User: The target is an HTH cro/C1-type domain-containing protein from Eubacteriales.

Target sequence: MIVSEKIFILLQKKGMSQKEFSQRTGISQSTISDWKRKKTNPSVNKILTICEVLQISPYELLSENDLETRGSSADYMMPLNKEESILLENYRRLDHQKRERIMGYMSALEEE

Starting minibinder: GVEEESKLIKKLIKIVIKEAKSKGDPNASELFYELAEEFEEFVKENGLSEKEFKEFVKEFRKIL

All structures and binding effects here are computed and would need experiments to confirm them.

Binder Ala20 and Asp25 both touch target Tyr59, with Asp25 hydrogen bonding to it. Would the binder bind better or worse after A20L and D25I?

Reply: Far worse, by prediction, with no reliable bound structure. Isoleucine cannot keep that side-chain hydrogen bond, and leucine may crowd the tyrosine, but their effects cannot be separated.

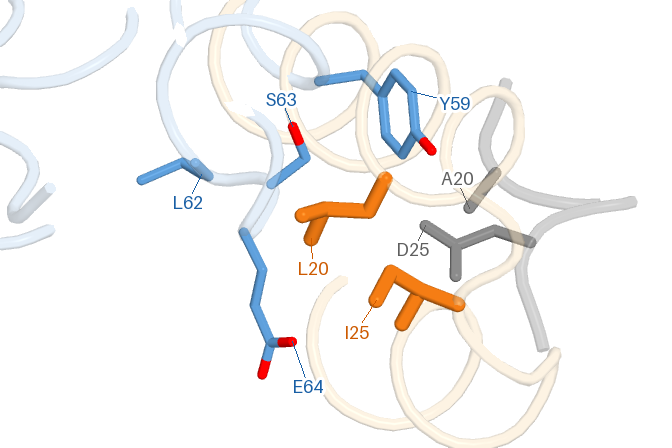
A20L and D25I overlaid on the earlier pose, with old side chains gray, new ones orange, and target Tyr59, Leu62, Ser63 and Glu64 blue. Here and below, any dashes link polar atoms that lie close in one sampled model; the text follows the consensus of the predictions, so the two can differ.

User: Binder Lys23 touches target Tyr59, Glu30 lies near target Glu64, and Leu35 meets target Leu62. Explain whether the K23E, E30R, L35F variant gains or loses affinity.

Reply: It loses a great deal of predicted affinity and cannot be placed with confidence. Any charge relief from Arg30 is apparently outweighed, though the responsible substitution is unclear.

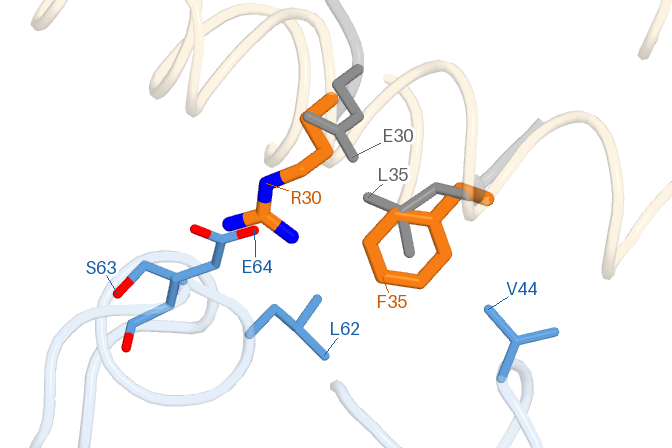
E30R and L35F overlaid on the earlier pose, with target Val44, Leu62 and Glu64.

User: Binder Ile9 contacts target Val44 and Asn45, Lys11 target Leu48, and Phe42 target Asn45. Is the I9P, K11F, F42M variant a stronger binder?

Reply: No, it is predicted to be far weaker, with no dependable pose. Proline could break the first helix, although the other substitutions may contribute.

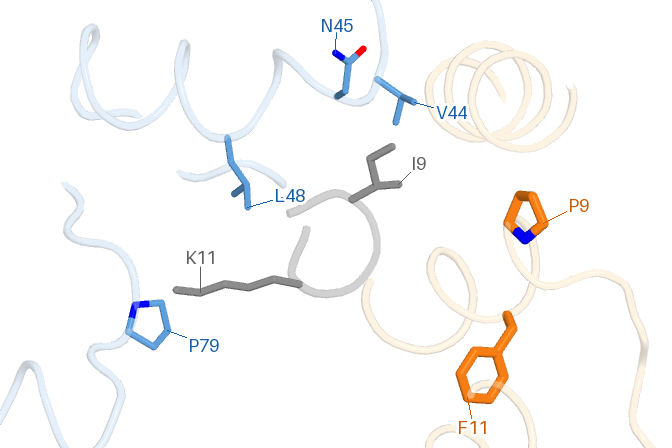
I9P and K11F overlaid on the earlier pose, with target Val44, Asn45, Leu48 and Pro79.

User: Leu12, in the binder's first helix, sits against target Ile47, Leu48, Pro58 and Leu62. Would binding be better or worse after L12M?

Reply: Better, in the prediction, making this the running best. Methionine touches the same residues, so the contacts don't explain the gain. Its flexibility may suit this hydrophobic patch in the present design.

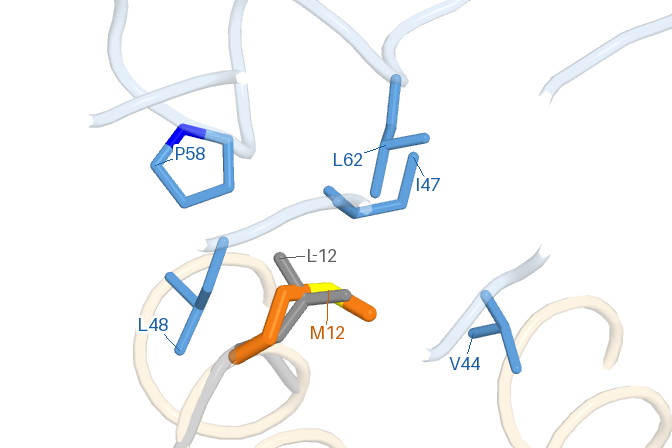
L12M among target Val44, Ile47, Leu48, Pro58 and Leu62.

User: In that helix, Glu5 now grazes target Asn45 and Ile15 touches target Pro58. Explain whether E5D with I15L gains or loses affinity.

Reply: It gains predicted affinity, and both substitutions carry forward. Asp5 rests against target Asn45 and hydrogen bonds to it, while Leu15 reaches target Met78 and Pro79 as well as Pro58. Either the shorter acid's placement or the broader hydrophobic contact could be responsible.

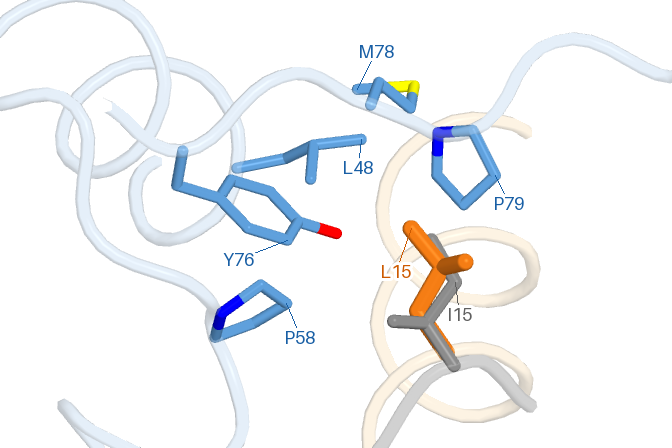
I15L with target Leu48, Pro58, Tyr76, Met78 and Pro79.

User: Glu34, in the binder's second helix, lies near the like-charged target Glu64. Is the E34Y variant stronger than the running best?

Reply: No, it is computed to be much weaker. Tyr34 only brushes target Asn41, the binder shifts, and its Leu15 leaves target Pro58 and Pro79. That lost packing probably costs more than removing the repulsion saves.

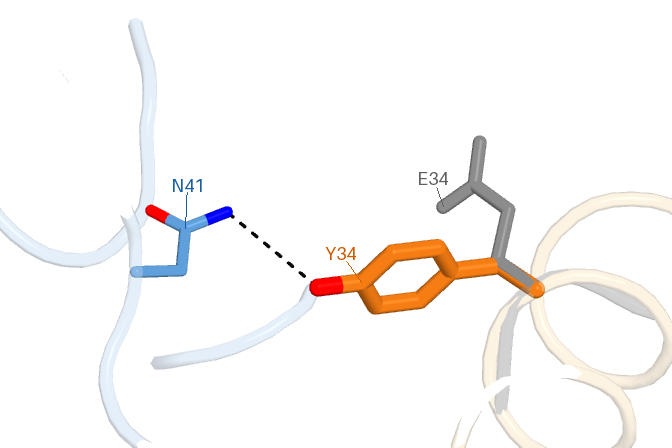
E34Y near target Asn41, with the old binder overlaid on the new pose.

User: Binder Glu4 has no lasting target contact, while Met12 touches target Ile47, Leu48, Pro58 and Leu62. Would binding be better or worse after E4A and M12L?

Reply: Worse, according to the prediction. Ala4 stays out of the interface and Leu12 keeps the same partners, so the contacts offer no explanation.

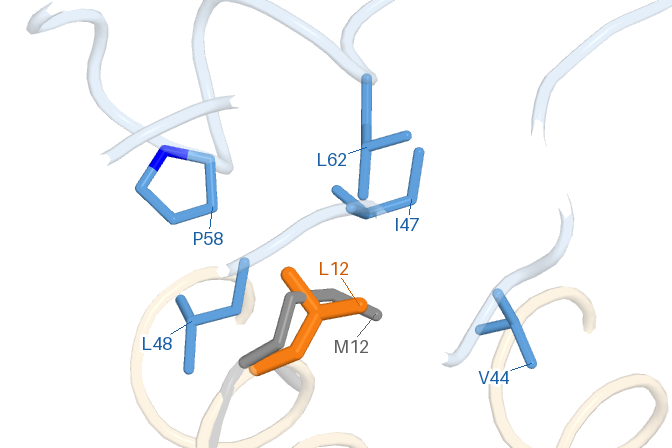
M12L among target Val44, Ile47, Leu48, Pro58 and Leu62.

User: Binder Lys11 lies against target Leu48 and Met78. Explain whether the K11L variant gains or loses affinity.

Reply: It loses heavily in modelled affinity. The pose moves, and Leu11 finds no consistent partner. Lysine's long chain may cover those hydrophobic residues while leaving its charge in water, which shorter, branched leucine cannot mimic.

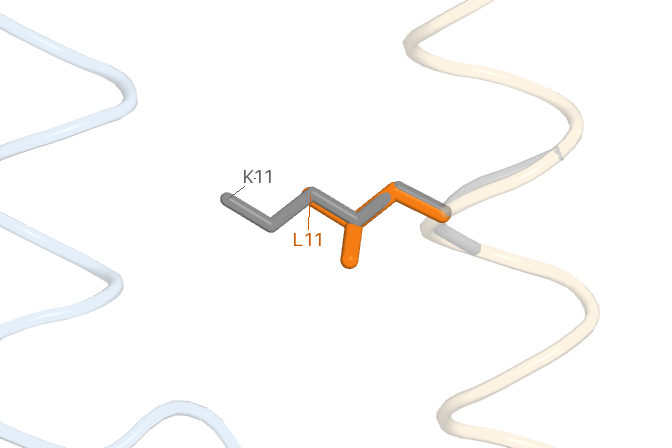
K11L, with the old binder overlaid on the new pose.

User: Binder Met12 occupies the hydrophobic patch, and Glu34 neighbours target Glu64. Is the combined M12L, E34Y variant stronger than the running best?

Reply: No, far weaker by prediction. The binder shifts, Leu12 lacks the contact with target Leu62, and Tyr34 has no stable partner. Binder Leu8 gains target Leu48, and Lys23 forms a salt bridge with target Glu60, though binder Glu19 also nears that acid. Leu15 again loses target Pro58 and Pro79, suggesting the same problem as with E34Y alone.

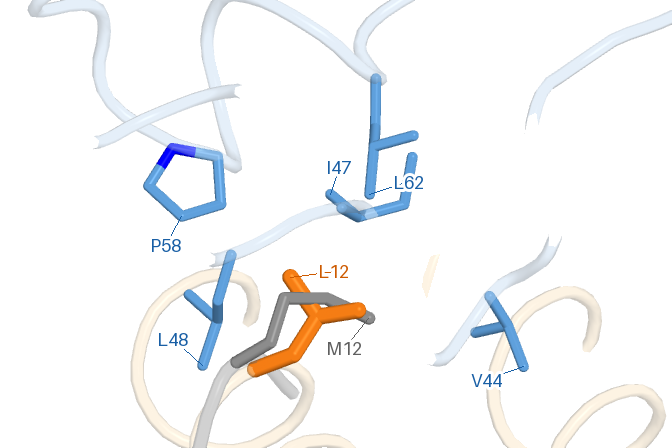
M12L with target Val44, Ile47, Leu48, Pro58 and Leu62.

User: Binder Lys14, in the first helix, and Ser29 and Glu37, in the second, make no persistent target contacts. Would binding be better or worse after K14R, S29R and E37H?

Reply: Better, as modelled, and all three join the running best. None of the new side chains engages the target consistently, so contacts don't account for it. Added positive charge might suit the acidic target residues nearby.

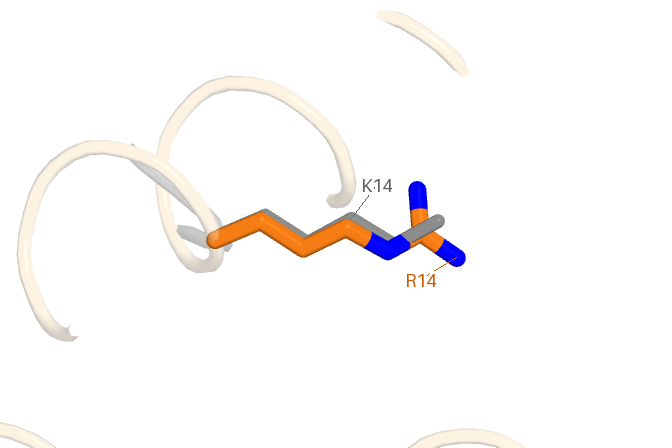
K14R on the binder.

User: Binder Leu8 skims target Asn45 and Leu48, Glu30 is near target Glu64, and Glu38 rests on target Val44. Explain whether the L8I, E30A, E38R variant gains or loses affinity.

Reply: It is expected to lose much of its affinity, and no trustworthy complex emerges. Isoleucine's branching or arginine's bulk might disturb the fit, but no substitution is isolated.

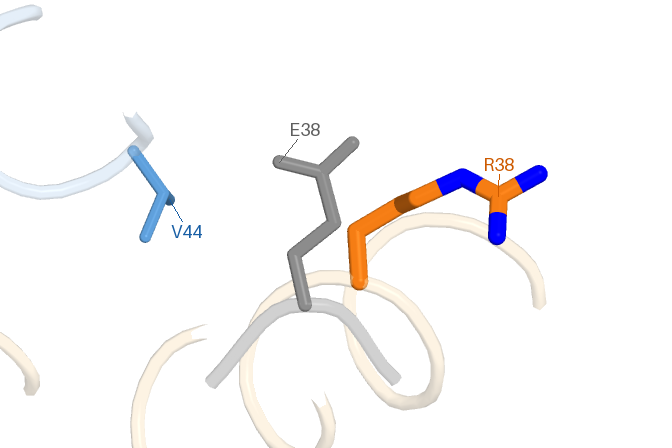
E38R overlaid on the earlier pose beside target Val44.

User: Binder Glu30, near target Glu64, sits early in the second helix. Is the E30P variant a stronger binder?

Reply: No, it is predicted to be much weaker. Pro30 makes no regular contact, while target Glu60 gains a salt bridge with binder Lys23 and a like-charged neighbour in binder Glu19. Proline lacks a backbone amide hydrogen and may distort the helix.

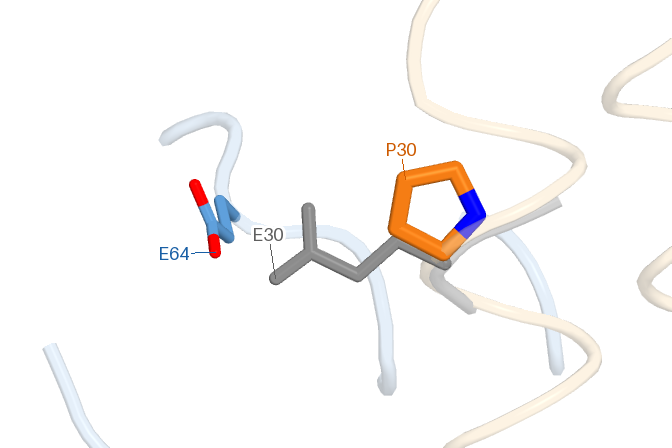
E30P near target Glu64.

User: Binder loop residue Asn27 grazes target Glu64, Glu34 lies near that same acid, and Phe60 in the third helix is off the interface. Would binding be better or worse after N27K, E34Y and F60A?

Reply: Worse, the prediction suggests. Lys27 lies against target Glu64 in a salt bridge, Tyr34 hardly reaches target Asn41, and Ala60 remains uninvolved. Binder Met12 trades target Leu62 for Pro58, and Glu19 approaches target Glu60. E34Y is already suspect, and losing Phe60 might loosen the binder's fold.

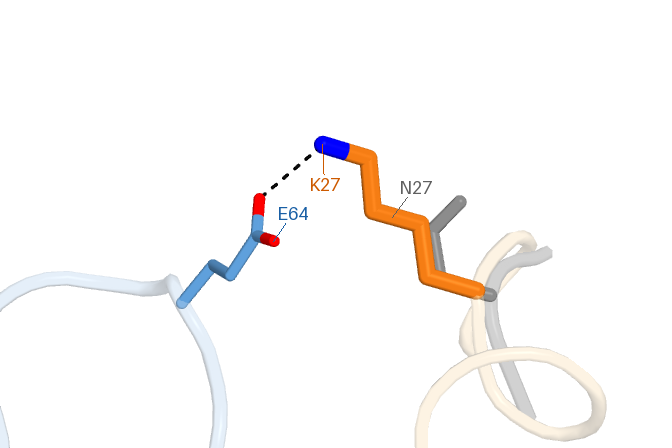
N27K beside target Glu64.

User: Binder Asp5 hydrogen bonds to target Asn45, and Met12 currently touches target Ile47, Leu48 and Leu62. Explain whether D5G with M12Q gains or loses affinity.

Reply: It loses predicted affinity sharply, leaving the pose uncertain. Glycine removes the hydrogen-bonding side chain, and glutamine brings a polar amide to a hydrophobic patch. Either could be costly.

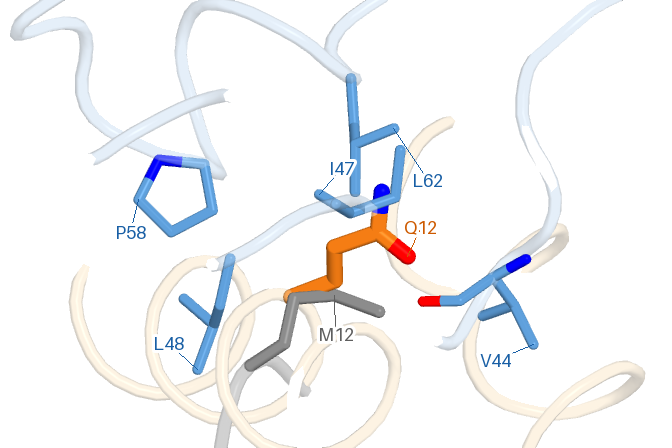
M12Q overlaid on the earlier pose, with target Ile47, Leu48, Pro58 and Leu62.

User: Binder Ile9 meets target Val44 and Asn45, while Lys23 and Leu31 both touch target Tyr59. Is the I9N, K23I, L31M variant stronger?

Reply: No, far weaker as computed, without a credible bound arrangement. Asparagine may sacrifice hydrophobic contact, and the other substitutions may upset the fit around the tyrosine.

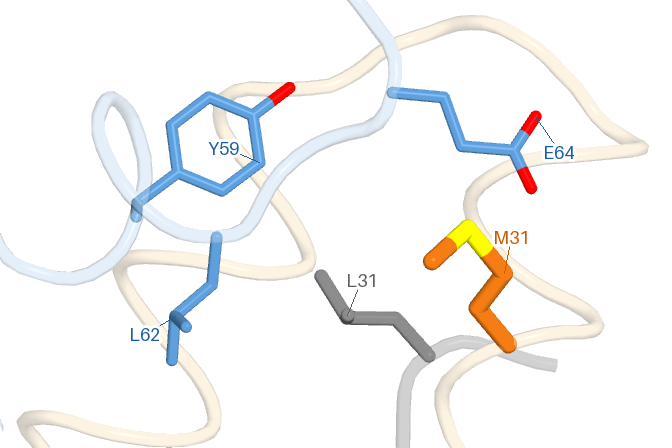
L31M overlaid on the earlier pose, with target Tyr59, Leu62 and Glu64.

User: With binder Met12 against target Ile47, Leu48 and Leu62, would binding be better or worse after M12L alone?

Reply: Neither, it is expected to be similar, and the running best keeps methionine. Leu12 retains those partners and adds target Pro58. Methionine's earlier advantage apparently depends on the surrounding sequence.

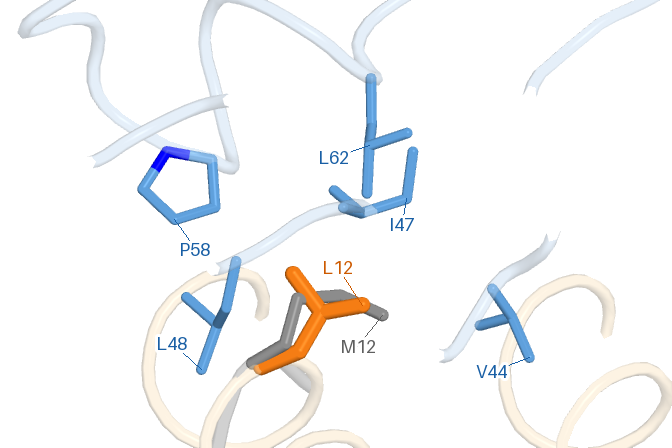
M12L among target Val44, Ile47, Leu48, Pro58 and Leu62.

User: Lys23, at the end of the binder's first helix, leans on target Tyr59. Explain whether K23L gains or loses affinity.

Reply: It loses a large amount of computed affinity, with no settled pose. Lysine may lie along the ring while offering its charge to nearby acids. This would also fit the losses in variants carrying glutamate or isoleucine here.

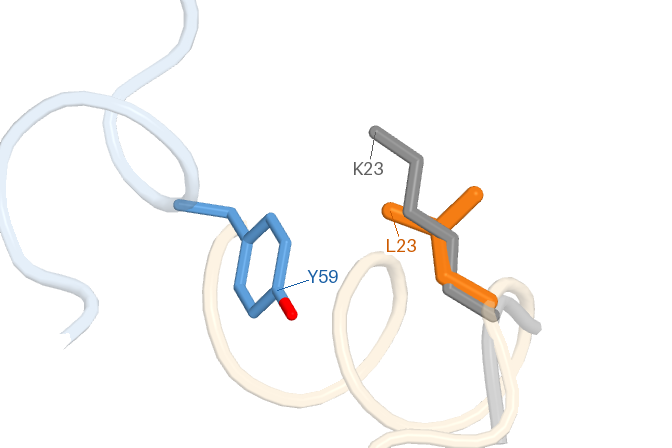
K23L overlaid on the earlier pose beside target Tyr59.

User: Binder Leu8 lightly touches target Asn45 and Leu48, and Ser22 has no regular partner. Is the L8Q, S22A variant stronger than the running best?

Reply: No, it is predicted to be about equivalent, and neither substitution is kept. Gln8 contacts target Leu48, Ala22 stays uninvolved, and Met12 regains target Pro58. Position 8 seems peripheral enough to accept a polar residue.

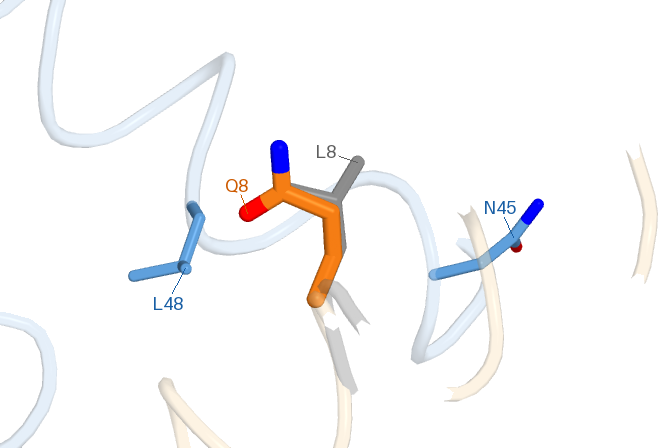
L8Q beside target Asn45 and Leu48.

User: Which design is best overall?

Reply: The one carrying E5D, L12M, K14R, I15L, S29R and E37H. It is predicted to bind far better than the start, with a confidently modelled interface.

Its sequence: GVEEDSKLIKKMIRLVIKEAKSKGDPNARELFYELAHEFEEFVKENGLSEKEFKEFVKEFRKIL

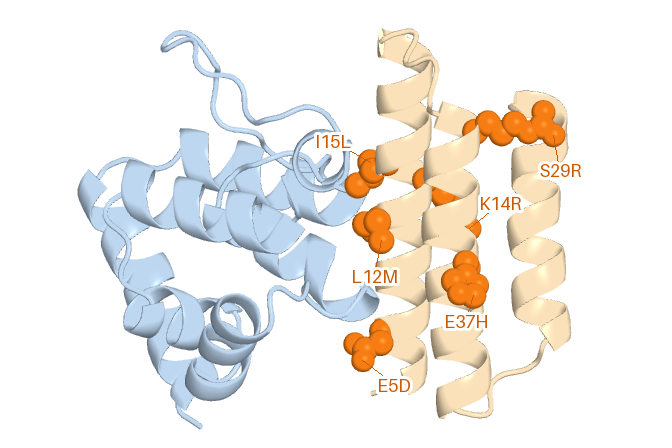
The final complex, with the target pale blue, the binder pale orange and substituted side chains as orange spheres.

User: What does this target want from a binder?

Reply: The predictions favor a first helix that covers the target's hydrophobic surface. That means methionine or leucine at binder position 12 against target Ile47, Leu48 and Leu62, with Ile9 on target Val44 and Val16 on target Pro58 and Tyr59. Asp5, hydrogen bonding to target Asn45, and Leu15, on target Pro58 and Pro79, are favored as a pair.

Target Tyr59 is enclosed by binder Glu19, Ala20, Lys23, Leu31 and the hydrogen-bonding Asp25. From the second helix, Leu35, Glu38 and Phe42 meet target Leu62, Val44 and Asn45, respectively, though their individual importance is untested. Lysine is favored over leucine at binder positions 11 and 23, and extra positive charge outside the interface may help.

The predictions disfavor tyrosine at binder position 34, proline within the helices and, less certainly, polar residues at 9 and 12. They also give no support to removing a repulsion or adding a salt bridge at the expense of hydrophobic packing.